A nanobody against a helix end in a Bacteroidota transcriptional regulator

A phenylalanine at the end of a helix marked the site. Just before it lay an arginine, a lysine, a glycine and a glutamate, and just after it ran a loop bearing an aspartate. The target was the C-terminal part of a transcriptional regulatory protein from Bacteroidota, and the binder was a nanobody, numbered here sequentially along its chain. All structures, and every verdict on whether a swap helped, hurt or left binding alone, came from computation rather than measurement.

Target sequence: MQAIARRKFGLREDTVSIGGFVVHLGKRLVTCGEQEIPLSRKEFDMLSYLLMHRNRPLSRIQLYEHVWGDFASEESDSNHIDVHIKNIRKKLGEFADVSWLETVRGIGYKIRAAT

Starting nanobody: QVQLVESGGGLVQAGDSLRLSCAASGRTSSSSYMGWFRQALGKEREFVAVITLSDGIEYYTDSVKGRFTISRDNAKNTVYLQMNSLKPEDTAVYYCARRRPGAVGRVSDESNYAYWGQGTQVTVSS

Backbone model:
């Protein structure tokens, strides 16, 4: 699992910049300037998965199955996604705009990034 | 080109409630932050509360958590500060502020705010 995830992200830069933040994939850490912004393991995994698929909407089911490693079976599983997105927005939004983490109505969530 | 107009200040007794309003005019951005700072006589201006206009996320200074609630009405370009259980130490001039687009730094850092209202006095007597 760890080796597979590292190979996927190892084909890219060790860090990814988005909206005033730097996401350190190896360290599993987000920074804004010199400020370190702690995320939970699932919050970081969700952010990383969205970044891997930037500019493409991911459904709540896709996010759940990737981050929890299990099939989504009920609406309450989808509500975990909304809570985690809210927490990510709150933690990062203390330091800079997070409008690039978009809700795509009727579909799910997307990271908007310049191409 | 953003102008902010506060209303709702006044004189109240400890334990009372008061609601402040701040209407923004001019072109606005959905990626901005809008909220309130306050300045008591002889003190530095301090952060009170701010809300993100894009997704409604609220931030508060510790001394007002549980007593003050910030909210927004994007259709009216207005934010509100509901102040409950007011205390004499809440006495201050309350300034509406709007964050500079693209600012990076803590929401409590007033240097990230480019637009300010003239202020509205809130006085809480014991």

In the starting model, the binder's Tyr33 in CDR1 and Ile57, Glu58 and Tyr59 in CDR2 met the target between Arg89 and Ala96. In CDR3, Arg99 and Gly105 hydrogen-bonded to the backbone of target Phe95, and Val107 to that of Glu94. Binder Arg106 lay against Phe95, formed a salt bridge with Glu94 and hydrogen-bonded to Gln35. Each design was compared with the parent sequence, meaning the best one up to that point.

Put simply, Tyr33Met was predicted to make the binder stick much less tightly. The tyrosine had rested on target Gly93 and hydrogen-bonded to the backbone of Gly93 and Ala96. With methionine no reliable complex emerged, perhaps because a flexible chain could not replace a flat, rigid ring.

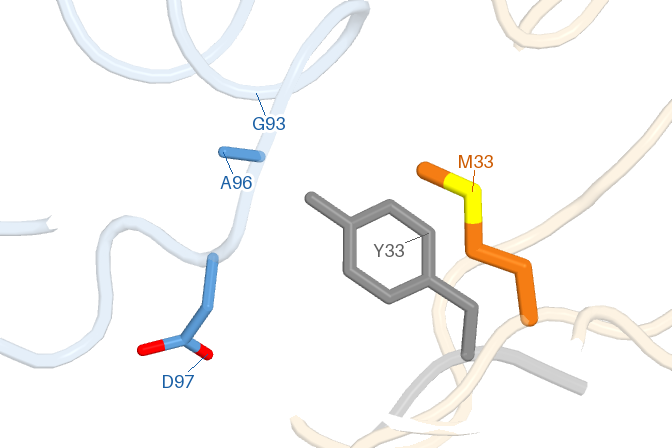
Tyr33Met near target Gly93, Ala96 and Asp97, with the old side chain in gray, the new one in orange and target residues in blue. The close-ups each come from a single predicted structure, whose polar contacts are dashed; the text follows the consensus of the predictions, so the two can differ.

With Tyr59Asn, binding was likely to be far poorer. This CDR2 tyrosine had lain across target Lys90, Gly93 and Glu94 and hydrogen-bonded to their backbone. Asparagine can also form hydrogen bonds, but it probably lacked the reach and breadth, and the binder's placement became uncertain.

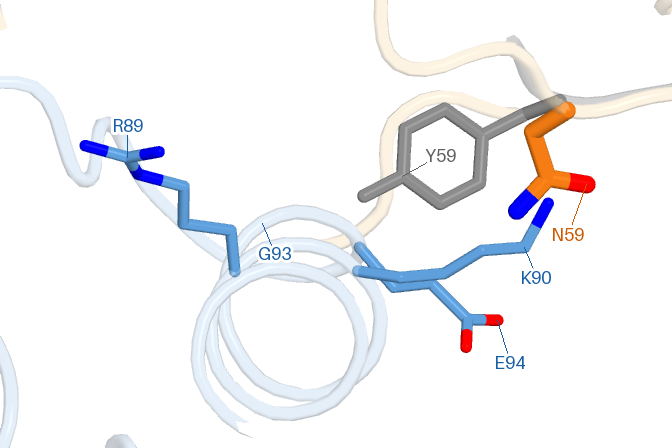
Tyr59Asn laid onto the parent's pose, with target Arg89, Lys90, Gly93 and Glu94.

When Ser31His was modeled, the complex was essentially unaffected. The CDR1 serine had only grazed target Asp97 and Ser99, whereas histidine packed against Ser99 and hydrogen-bonded to it. Added contact at the rim brought no evident benefit, and the swap was not kept.

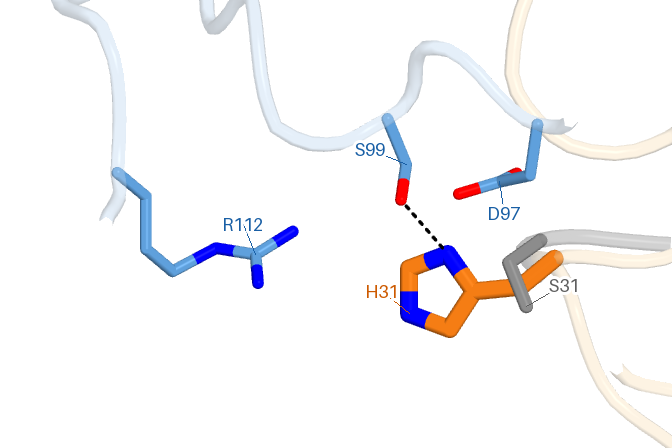
Ser31His with target Asp97, Ser99 and Arg112.

In the Tyr33Val variant, predicted recognition of the target was much poorer. No dependable pose replaced the tyrosine's contacts with target Gly93 and Ala96. Short, branched valine fared like methionine, suggesting that hydrophobicity alone was insufficient here.

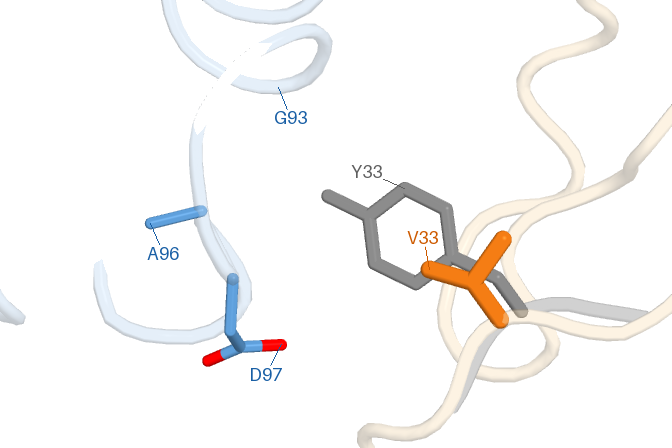
Tyr33Val with target Gly93, Ala96 and Asp97.

The Ala103Lys mutant was expected to bind more avidly than the parent sequence. The CDR3 alanine had brushed target Phe95 and Ala96, and lysine merely brushed Phe95, so its own contacts did not explain the gain. Elsewhere, binder Tyr33 and Ser54 gained hydrogen bonds to target Asp97, and Val104 settled against Ala96. The effect may therefore have been indirect, through the seating of the loops. This design became the parent sequence.

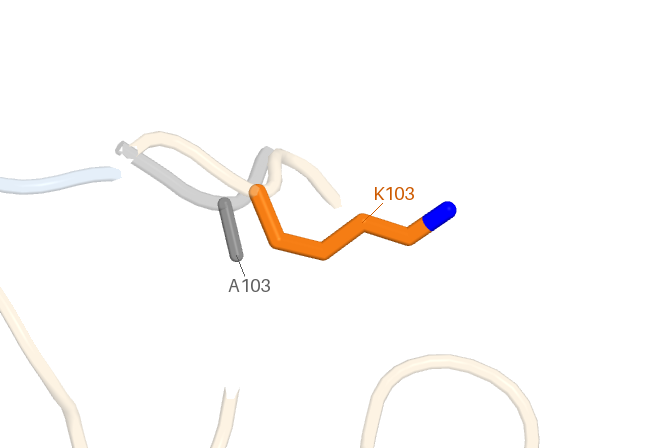
Ala103Lys, with no target residue close enough to be drawn.

Set against that new parent, Arg99Phe scored far worse in predicted binding. The CDR3 arginine, hydrogen-bonded to the backbone of target Phe95 at the start, made only glancing contact with it in this parent. Yet the variant had no convincing pose. So slight a contact hardly explained the loss, and the arginine may also have supported its own loop.

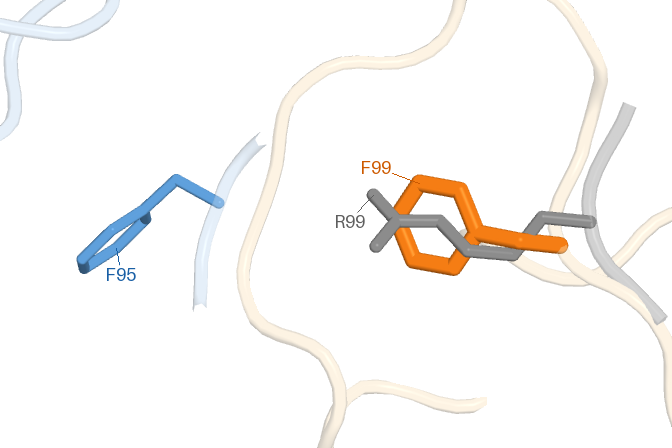
Arg99Phe laid onto the parent's pose, with target Phe95.

Tyr59Glu made the binder stick much less tightly in the model. The tyrosine's packing and hydrogen bonds along target Lys90, Gly93 and Glu94 gave way to an unresolved complex. Although Lys90 was near, a carboxylate cannot donate hydrogen bonds to backbone carbonyls and offers no ring to cover the helix.

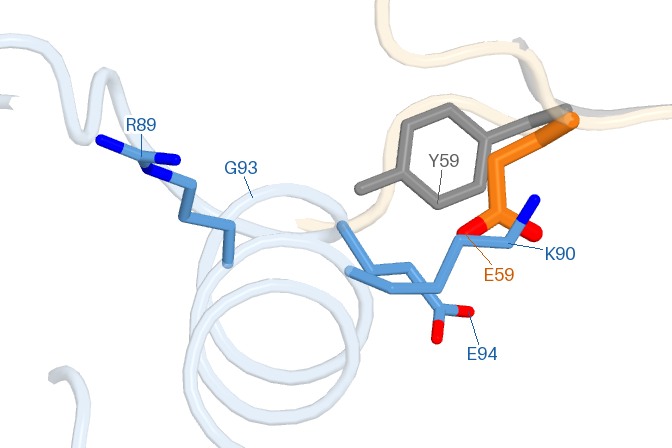
Tyr59Glu laid onto the parent's pose, with target Arg89, Lys90, Gly93 and Glu94.

If Tyr59Val was made instead, binding was likely to be much weaker. Valine could neither span the same stretch of target helix nor hydrogen-bond through its side chain, and no trustworthy pose was found. Polar, acidic and aliphatic replacements had all lost heavily, which pointed to the tyrosine's ring, its hydroxyl or both.

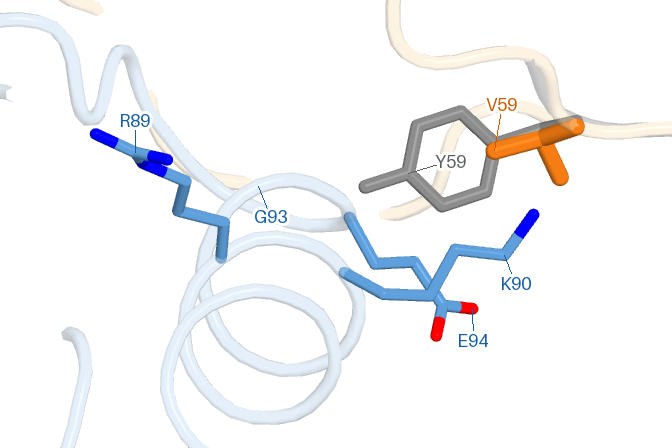
Tyr59Val laid onto the parent's pose, with target Arg89, Lys90, Gly93 and Glu94.

When Gly105Ser was modeled, the complex was strongly destabilized. The CDR3 glycine had paired backbone to backbone with target Phe95, while the serine variant could not be placed with confidence. Such a close approach may have left no room for a side chain, or required a backbone conformation that glycine adopts most easily.

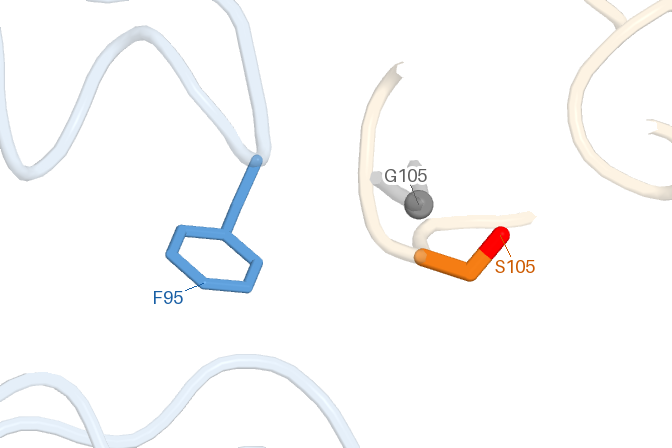
Gly105Ser with target Phe95.

In the Tyr33Phe variant, computed recognition was better. The parent's tyrosine had hydrogen-bonded to the backbone of target Gly93, Ala96 and Asp97. Phenylalanine gave up those bonds but kept the packing on Gly93 and Ala96 and extended it to Asp97, while binder Asp55 gained a hydrogen bond to the backbone of target Ser99. Taken with methionine and valine, this implied that the ring was what mattered. A buried hydroxyl must repay the cost of leaving water, and this one may not have done so. The swap joined Ala103Lys in the parent sequence.

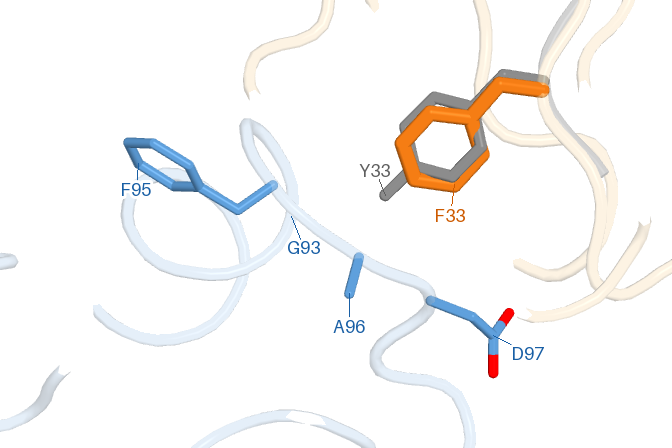
Tyr33Phe with target Gly93, Phe95, Ala96 and Asp97.

The Thr52Lys mutant was expected to bind far less avidly than that parent. The CDR2 threonine had only just reached target Gly93, and lysine left no credible pose. Lost contact could account for little of this, but a long, charged side chain may have been too much for a confined space.

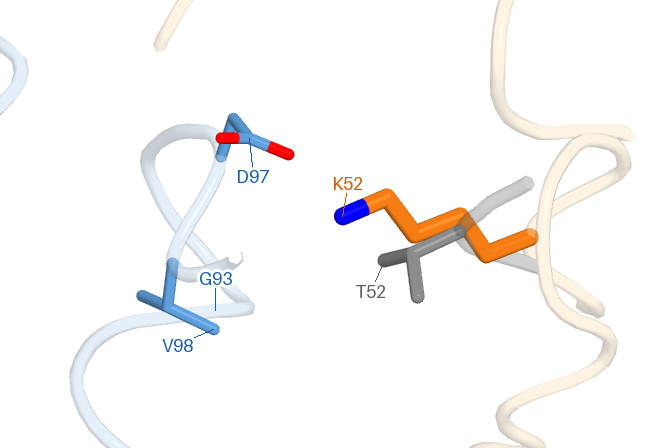
Thr52Lys with target Gly93, Asp97 and Val98.

Compared with the parent sequence, Ser54Phe came out far worse in the prediction. The CDR2 serine had hydrogen-bonded to target Asp97, a natural pairing of hydroxyl and carboxylate. Phenylalanine removed the donor and probably crowded the acid with a nonpolar ring, and the model settled on no clear arrangement.

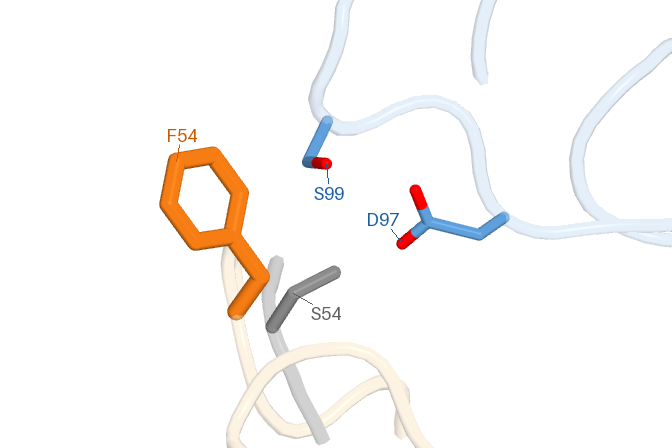
Ser54Phe with target Asp97 and Ser99.

In short, Ile57Leu was predicted to make the binder stick more tightly. The CDR2 isoleucine had packed on target Arg89 and Lys90, whereas leucine packed on Arg89 alone. Binder Phe33 also lost its packing on target Gly93, and Tyr59 its hydrogen bond to that residue. These thinner contacts did not explain the improvement, although moving the branch away from the backbone may have eased the fit. The swap was carried into the parent sequence.

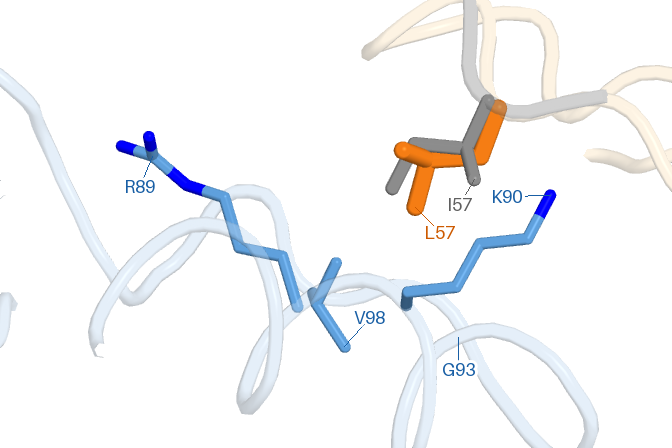
Ile57Leu with target Arg89, Lys90, Gly93 and Val98.

With Gly105His, binding was likely to be far poorer. The glycine's backbone pairing with target Phe95 again gave way to an uncertain pose. Since small serine and bulky histidine had both cost so much, the position seemed to need glycine itself.

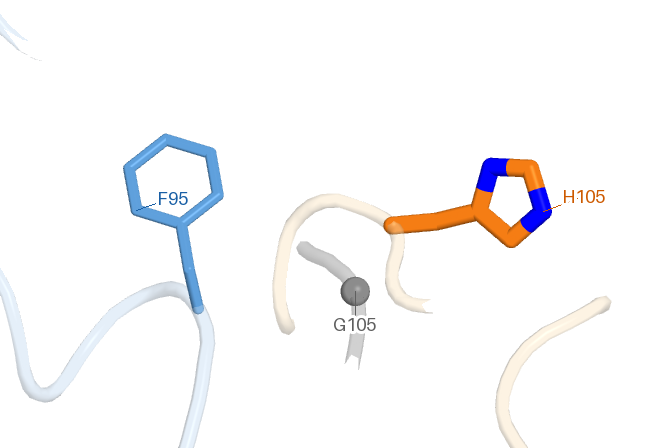
Gly105His with target Phe95.

When Asp55Gly was modeled, the complex was greatly destabilized. The CDR2 aspartate had sat near the like charge of target Asp97 but hydrogen-bonded to the backbone of Ser99. Glycine made no lasting contact, and although binder Tyr59 regained its bond to target Gly93, this did not compensate. The Ser99 bond, or the aspartate's hold on the loop's shape, apparently outweighed any repulsion, and the parent was retained.

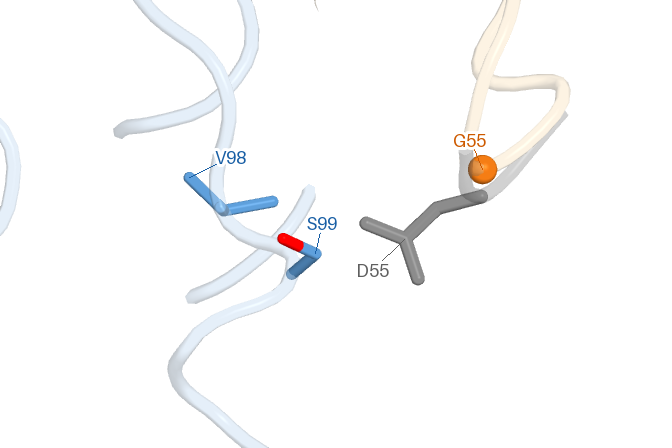
Asp55Gly with target Val98 and Ser99.

The best design was Tyr33Phe+Ile57Leu+Ala103Lys. It had a confidently modeled interface and was predicted to bind far better than the starting nanobody.

Final nanobody: QVQLVESGGGLVQAGDSLRLSCAASGRTSSSSFMGWFRQALGKEREFVAVITLSDGLEYYTDSVKGRFTISRDNAKNTVYLQMNSLKPEDTAVYYCARRRPGKVGRVSDESNYAYWGQGTQVTVSS

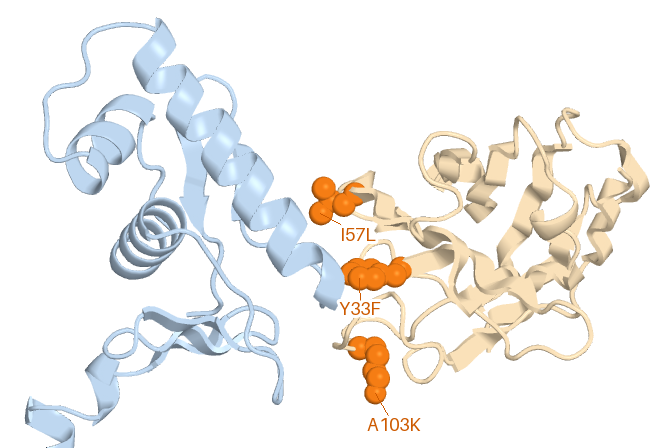
The whole final complex, with the target in pale blue, the binder in pale orange and side chains that differ from the start as orange spheres.

The predictions favored a binder that covered the target's helix end with rings and hydrogen-bonded to its exposed backbone. On the binder, position 33 called for an aromatic ring, preferably phenylalanine, against target Phe95, Ala96 and Asp97. Position 59 called for tyrosine across Lys90, Gly93 and Glu94, and position 105 for glycine beside Phe95. Small polar side chains suited the target's loop, with Ser54 facing Asp97 and Asp55 facing Ser99. Leucine was preferred at 57, against Arg89, and lysine at 103 despite minimal contact. Binder Glu58, Val104, Arg106 and Val107 also carried the modeled interface but were never varied.

The predictions argued against nonaromatic residues at 33 or 59, a side chain at 105, bulk at 52 or 54, phenylalanine in place of Arg99, and trimming Asp55 to glycine. The number of contacts was a poor guide, since sparsely connected positions could be sensitive and an added hydrogen bond at 31 brought no predicted gain.